Q: The target is a bacterial L,D-TPase catalytic domain-containing protein, with the sequence: MSKLVNAFAWLIVVFSSAIYAEQNPISDMVVVEKSKRLLTVYAGYNPIASFKVALGRSPIGAKECAGDNKTPEGLFRVTEHKANSNYHRALRLSYPERIQSEFALAKGCEPGGDIMIHGLRNGLGWIGKFHSLMDWTRGCIALTNEEIEQIWALVPDGTKVEIRP

The starting minibinder is: NNENEDKMFEIAIKYLSDEELQKLAAEAKYALQNYDEMNGDGGDDFDGSEMTEEQKEAEKAAAAEEKKRFEAMYEKLVEEAKKRQ

This is the structural model for those sequences.
């Protein structure tokens, strides 16, 4: 009786662990820490690249409405690699998600869109790392042209992007 | 703040070679002279979505403010280049 119960309990634990692993899939992830102006690319739990970023011109607080010049906060994913950007190259993010759209509706505004991680405006690549001495976007997350090239290659469509305060 | 950013930029450009400085100043001049044309196809501000006229005006004002910062940076590049002559 006790040996069969212990074997059954062991099988339940193993089964639960497999379900647990499936609920927490291992994938590449991008984390943006707005307060640090830092974007980090992860492979599993290992940071494999980090870059200073510039944010929207009104960087405090999550984006709520189109035109507020704020960078969103929350969980998103890369939906598109855009090679024909006026900002060199871009990764489109899934902003707005349903929750942002519902929040904007409640406020009586449009949530906005076209939130991207991108390089520098064409012709301005010369600025290089100086670009991030201030936050200058309308809500996107900006890198140097060299840095967006690296992320563009490292980060496939569907990759999760967490934007933290 | 802007004053600290301006000081950091002024310091950093002093470490550029004469050739690097001239290249940067030329690229900055070209970009500023052609800013509106280079950015006239919408940039990343919208993809044909229904921005209101107020939102469009706000984006235009923000773009003009961004241009002013780049003009100030260009002036510092030119000033440094003149000091070396």
């Amino acid at each position: 009786m006790s040996k069969l119960v212990n074997a059954f309990a062991w099988l339940i634990v193993v089964f639960s662990s497999a379900i647990y692993a499936e609920q927490n899939p291992i994938s590449d992830m991008v984390v943006v820490e707005k307060s640090k102006r830092l974007l980090t690319v992860y492979a599993g739990y290992n940071p494999i690249a980090s870059f200073k970023v510039a944010l929207g011109r009104s960087p405090i607080g999550a984006k709520e409405c189109a035109g507020d010049n704020k960078t969103p906060e929350g969980l998103f994913r890369v939906t598109e690699h855009k090679a024909n950007s006026n900002y060199h190259r871009a990764l489109r993010l899934s902003y707005p998600e349903r929750i942002q759209s519902e929040f904007a509706l409640a406020k009586g505004c449009e949530p906005g869109g076209d939130i991207m991680i991108h390089g520098l405006r064409n012709g301005l690549g010369w600025i290089g790392k100086f670009h991030s001495l201030m936050d200058w976007t309308r809500g996107c997350i900006a890198l140097t042209n060299e840095e967006i090239e690296q992320i563009w290659a490292l980060v496939p469509d569907g990759t999760k992007v967490e934007i933290r305060p | 703040n802007n004053e600290n950013e301006d000081k950091m930029f002024e310091i950093a450009i002093k470490y550029l070679s004469d050739e690097e400085l001239q290249k940067l100043a030329a690229e900055a001049k070209y970009a500023l002279q052609n800013y509106d044309e280079m950015n006239g196809d919408g940039g990343d501000d919208f993809d044909g979505s229904e921005m209101t006229e107020e939102q469009k005006e706000a984006e235009k004002a923000a773009a003009a403010e961004e241009k002013k910062r780049f003009e100030a940076m260009y002036e510092k590049l030119v000033e440094e280049a003149k000091k070396r002559q």

A: Every structure and binding effect here is a computed prediction, not a measurement.

Q: Does D44W, in the binder's third helix, improve binding?

A: No, predicted binding stays about the same. Neither the starting design nor the variant settles into a reliable pose, so no contacts can be assigned to the aspartate or the tryptophan. The starting design remains the parent, the best so far.

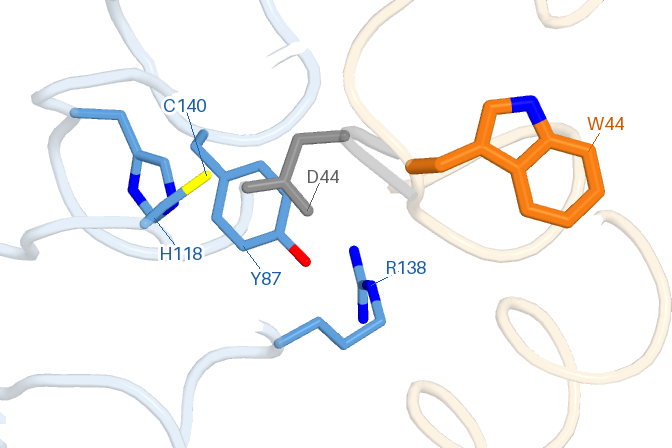
D44W near target Tyr87, His118, Arg138 and Cys140, with the old side chain gray, the new one orange and target residues blue. Dashes in these pictures mark polar contacts in a single prediction; some don't hold up in repeat predictions, and the text doesn't count them.

Q: Is A12L, in the first helix, an improvement or a regression?

A: Neither; it is predicted to perform on par. Leucine offers more hydrophobic surface than alanine, but the binder's placement stays uncertain.

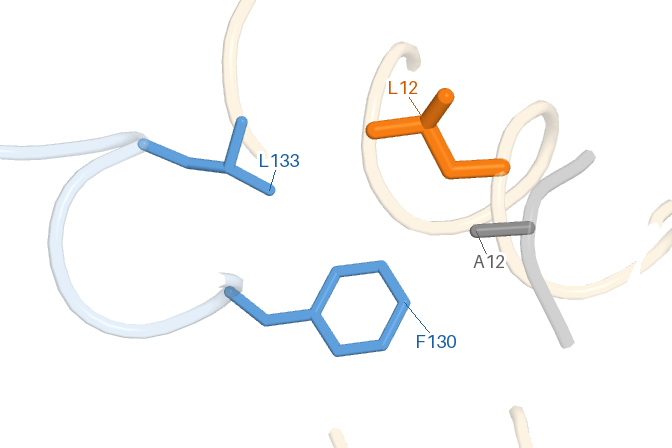
A12L with target Phe130 and Leu133.

Q: Is A28N, in the second helix, a weaker or stronger partner?

A: Weaker, the prediction suggests. Asparagine is larger, more polar and less suited to a helix than alanine, though without a trustworthy pose the cause is open.

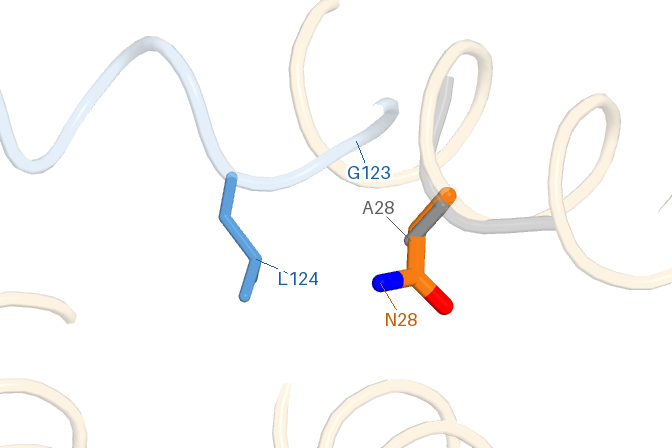
A28N with target Gly123 and Leu124, the old binder overlaid on the new pose.

Q: In what direction, if any, would A28V move binding?

A: Downward, as modelled, again with no dependable pose. A polar and a hydrophobic replacement both fare worse, so position 28 may have little room.

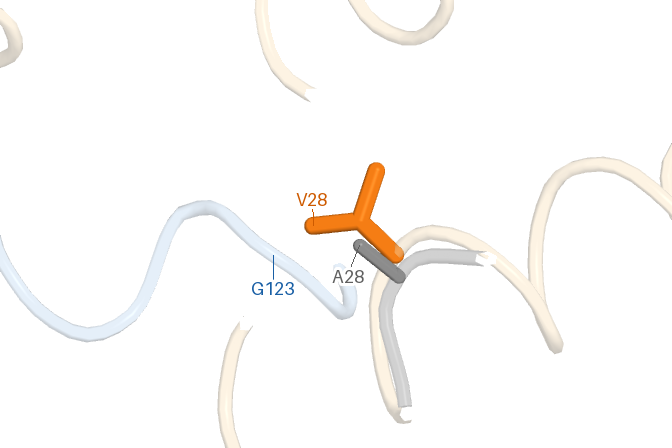
A28V with target Gly123, the old binder overlaid on the new pose.

Q: Does F70L, in the fourth helix, help binding?

A: No, computed binding is roughly unchanged. The variant does take a defined pose, with Leu70 against the target's hydrophobic Leu124 and Trp126, but the parent keeps its phenylalanine.

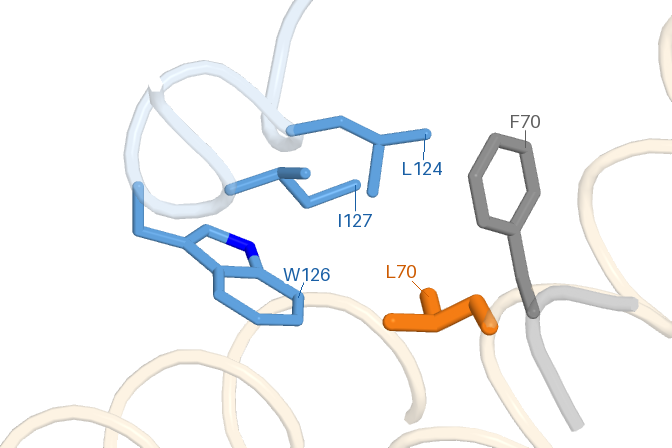
F70L with target Leu124, Trp126 and Ile127.

Q: Is A31I, in the second helix, a step forward or back?

A: A predicted step back. The bulky, branched isoleucine may crowd its surroundings, but neither design docks reliably enough to tell.

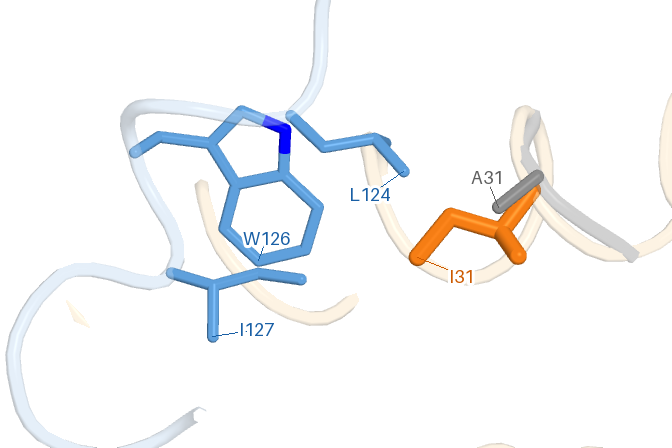
A31I with target Leu124, Trp126 and Ile127, the old binder overlaid on the new pose.

Q: Does F70R make a weaker or stronger partner?

A: Weaker, it appears from the prediction, and the pose is unresolved. If position 70 faces the hydrophobic patch that leucine reaches, a long, charged side chain would suit it poorly.

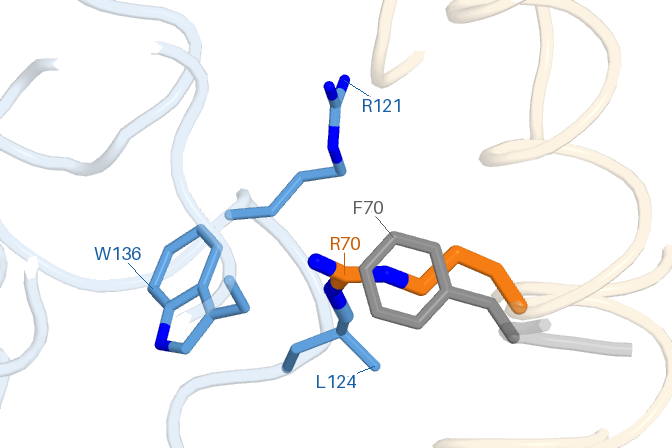
F70R with target Arg121, Leu124 and Trp136, the old binder overlaid on the new pose.

Q: Which way, if any, would D6L, in the first helix, move binding?

A: Upward, by prediction, and this variant becomes the parent. The binder now has a defined pose, yet Leu6 makes no consistent contact with the target. The benefit may be indirect, since leucine favors a helix more than aspartate does.

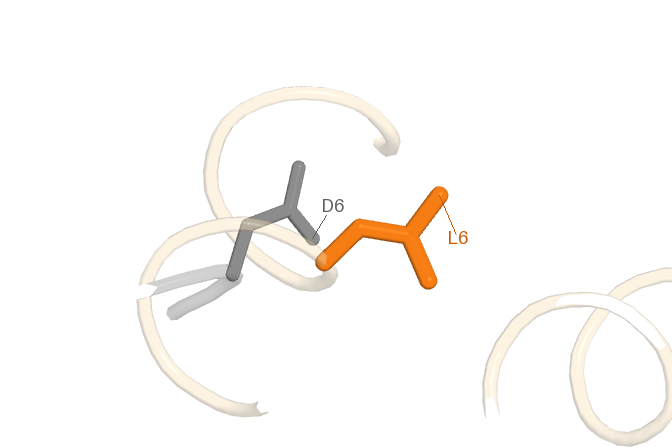
D6L, with no target residue close enough to be drawn.

Q: Does F9Y, also in the first helix, improve binding?

A: No, it is predicted to bind worse. The parent's Phe9 rests against target Phe130 and Leu133, whereas with tyrosine the pose becomes uncertain. The added hydroxyl may be awkward beside that nonpolar surface, at least in this parent.

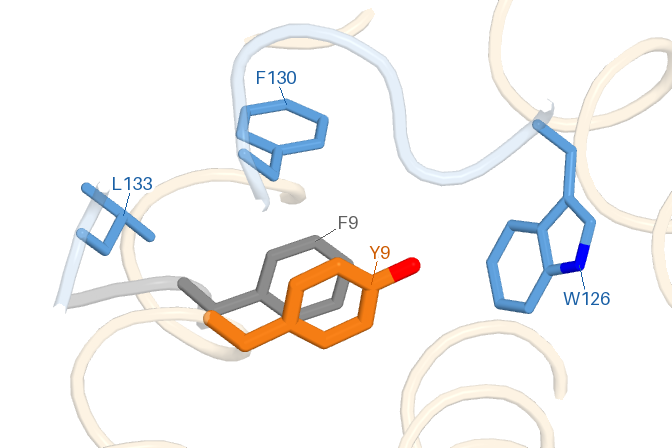
F9Y with target Trp126, Phe130 and Leu133.

Q: Are N1H and E66D together an improvement or a regression?

A: Neither; predicted binding is on par. At the binder's tip, Asn1 grazes target Met134, while His1 has no lasting contact. In the fourth helix, Glu66 hydrogen-bonds to target Tyr87 and forms a salt bridge with target Arg121. The shorter aspartate loses Tyr87 but keeps the bridge, which may be what matters more. Binder Met73 also leaves target Ile127.

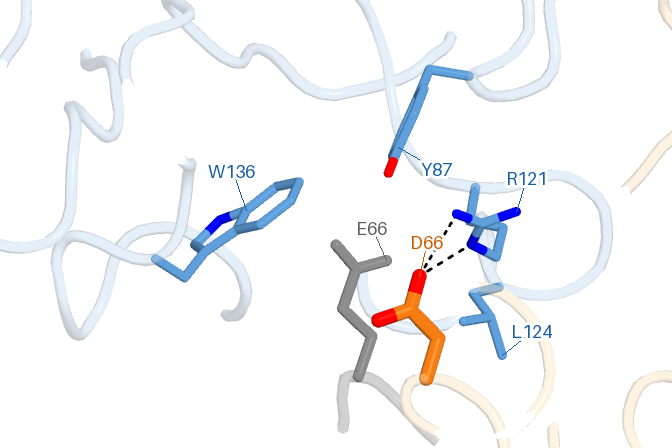
E66D with target Tyr87, Arg121, Leu124 and Trp136.

Q: Is D47Q, in the third helix, a weaker or stronger partner?

A: Apparently neither, as computed. Asp47 only brushes target Lys82, and Gln47 only brushes target Glu80, suggesting a peripheral position. Binder Glu65 loses its salt bridge with target Arg57 at no evident cost.

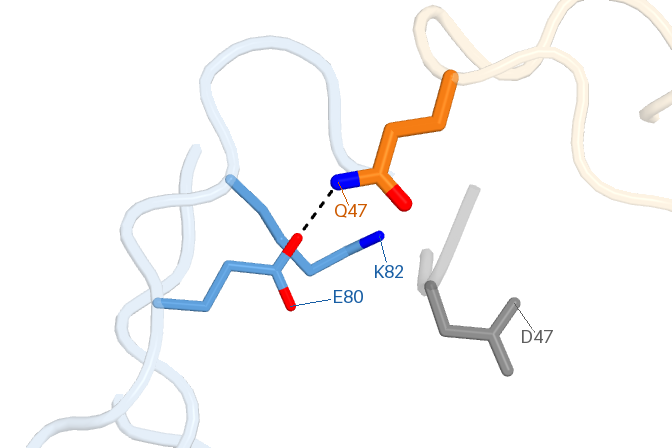
D47Q with target Glu80 and Lys82, the old binder overlaid on the new pose.

Q: In what direction, if any, would Y35H, in the second helix, move binding?

A: Downward, in the prediction. Tyr35 lies against target Arg121 and Leu124, but the smaller histidine keeps only Leu124. The pose shifts, and the fourth helix loses its links from Glu65, Glu66 and Met73 to target Arg57, Tyr87 and Ile127, respectively. Tyrosine's broad ring probably helps hold the binder in position.

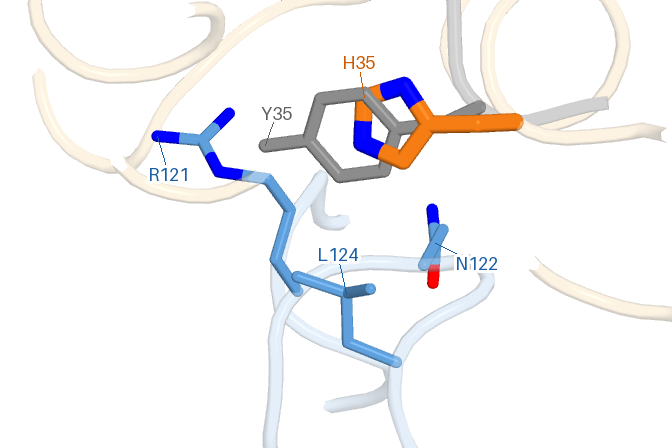
Y35H with target Arg121, Asn122 and Leu124.

Q: Do E66L and F70L together improve binding?

A: No, modelled binding is worse, and the pose is no longer reliable. In the parent, Glu66 engages target Tyr87 and Arg121, while Phe70 sits on target Leu124, Trp126 and Ile127. Leucine can form neither a hydrogen bond nor a salt bridge with its side chain. Since F70L is neutral in the starting design, suspicion falls on E66L, though this trial cannot separate them.

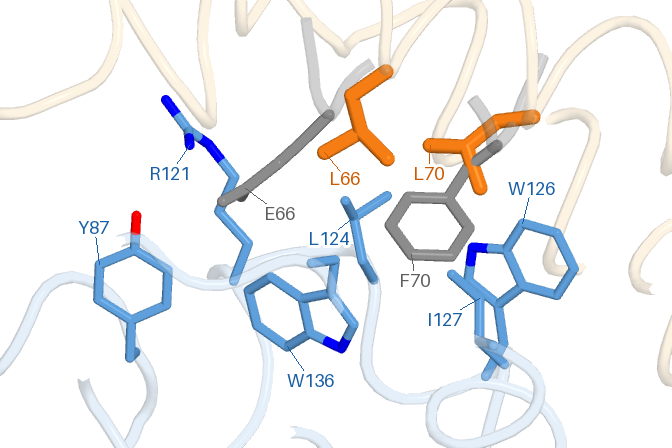
E66L and F70L with target Tyr87, Arg121, Leu124, Trp126, Ile127 and Trp136.

Q: Is A31G with D41N an improvement or a regression?

A: A predicted improvement, and both mutations pass into the parent. Ala31 rests on target Gly123, whereas Gly31 lightly touches Gly123 and Trp126. Position 41, in a loop, has no steady contact either way.

Elsewhere, binder Asp44 and Asp45 gain backbone hydrogen bonds with target Lys82 and Arg92, and Asp45 meets target Met116. Binder Gly42 and Leu77 let go of target Asn86 and Trp126. Removing a methyl group may let the binder reseat, consistent with isoleucine faring worse at 31, but neither mutation can be credited alone.

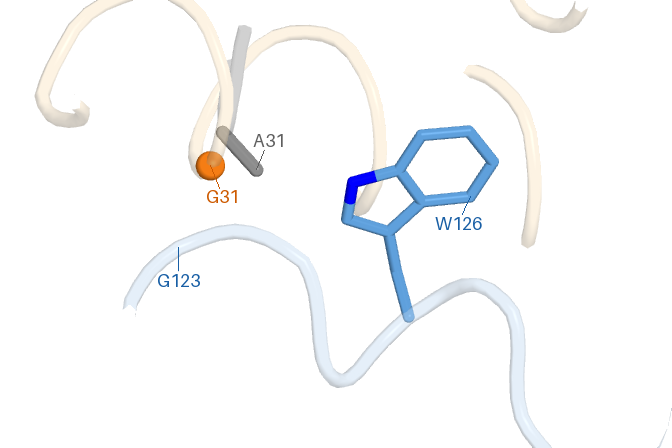
A31G with target Gly123 and Trp126.

Q: Does A28N with E65Q make a weaker or stronger partner?

A: Far weaker, the prediction indicates. Asn28 lies against target Trp126 as alanine does, but brings a larger, polar group to the ring. In the fourth helix, Glu65 has no stable contact in this parent, and Gln65 just reaches target Arg57. Binder Glu27 and Leu77 move onto Trp126, while Phe9 and Ala63 lose target Ile127 and Arg121. Crowding at 28 would fit the earlier trials, but the lost charge at 65 may contribute.

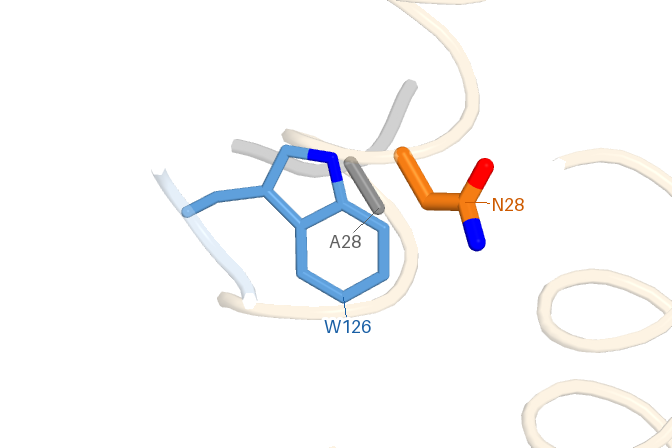
A28N with target Trp126.

Q: Which way, if any, would F70A move binding?

A: Sharply upward, as predicted, so it joins the parent. Alanine gives up phenylalanine's contact with target Ile127 but keeps Leu124 and Trp126. Binder Asp45 gains a salt bridge with target Lys82, Ala62 meets target Arg138, and Glu66 packs against target Tyr87. Binder Phe9 loses Ile127, and the backbone hydrogen bonds of Asp44 and Asp45 disappear.

A small side chain plausibly lets the fourth helix seat better. That fits the results in the starting design, where the still bulky leucine brings no gain and arginine does harm.

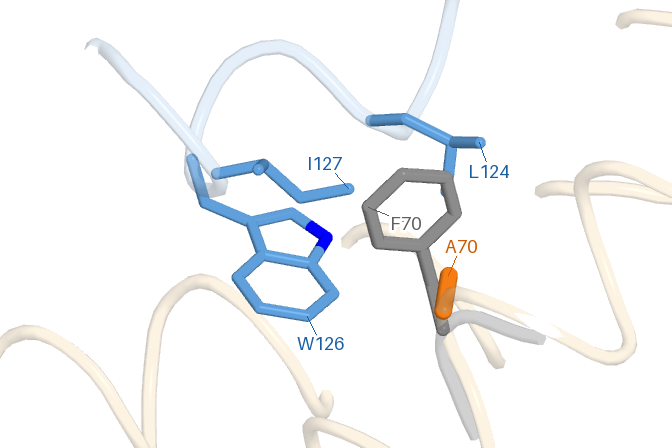
F70A with target Leu124, Trp126 and Ile127.

Q: Does F9Y improve binding in this parent?

A: No, predicted binding stays about level. Tyr9 keeps phenylalanine's contact with target Phe130 but loses Leu133. Binder Asp44 and Asp45 regain their backbone hydrogen bonds, the salt bridge to target Lys82 goes, and binder Leu77 reaches target Trp126. A better seated binder may tolerate the hydroxyl that hurts the earlier parent. Phe9 stays.

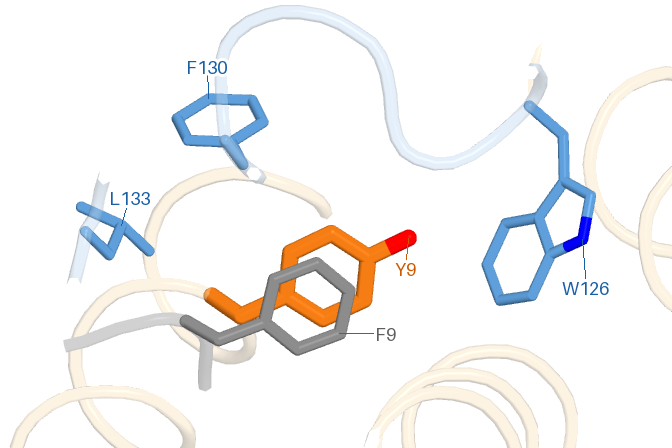
F9Y with target Trp126, Phe130 and Leu133.

Q: Is A28G an improvement or a regression?

A: Neither; it is computed to be on par, and Ala28 stays. Glycine only skims target Trp126, where alanine packs against it. Binder Gly43, Asp44 and Asp45 gain backbone hydrogen bonds with target Asn86, Lys82 and Arg92, while Asp45 loses its salt bridge. Position 28 seems to tolerate shrinking better than growing.

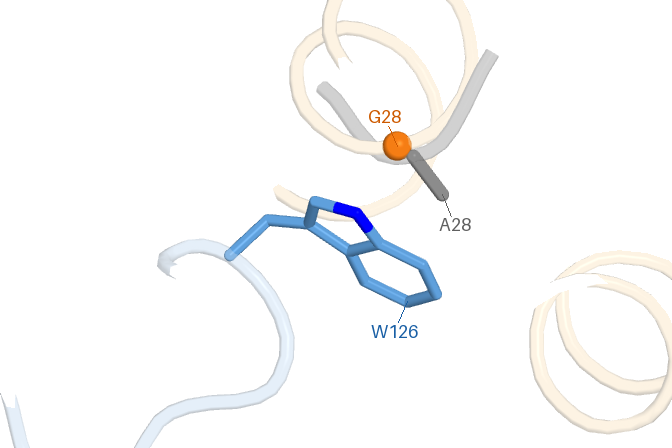
A28G with target Trp126.

Q: Which design is best overall?

A: The one carrying D6L, A31G, D41N and F70A, which has a confidently modelled interface and is predicted to bind far better than the start. Its sequence is: NNENELKMFEIAIKYLSDEELQKLAAEAKYGLQNYDEMNGNGGDDFDGSEMTEEQKEAEKAAAAEEKKRAEAMYEKLVEEAKKRQ

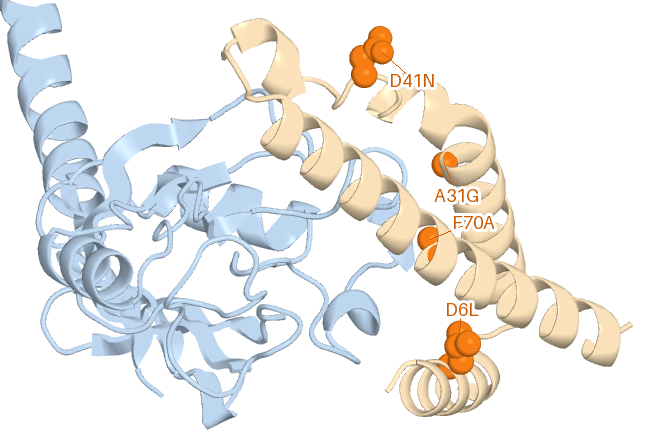
The final complex, with the target pale blue, the binder pale orange and side chains that differ from the start as orange spheres.

Q: What does this target want from a binder?

A: The predictions favor hydrophobic cover for the target's stretch from Leu124 to Met134. Binder Met8, Phe9 and Ala12 cover Phe130 and Leu133, while Leu24, Ala28, Ala70 and Met73 gather around Trp126. Small side chains are favored at 28 and 70, and perhaps 31. A broad aromatic ring suits 35, against target Arg121 and Leu124, and leucine at 6 seems to help indirectly.

Around that patch, the target's basic residues pair with binder acids: Arg121 with Glu59 and Glu66, Arg138 with Glu59, Arg57 with Glu65, and Lys82 with Asp45. The last two pairings come and go without a clear penalty. Binder Asn39 and Arg69 hydrogen-bond to the target's backbone at Asn122 and His131, though neither is varied here.

The predictions argue against enlarging 28 or 31, placing bulk or a positive charge at 70, swapping Tyr35 for histidine and, less certainly, removing the acid at 66 or adding a hydroxyl at 9.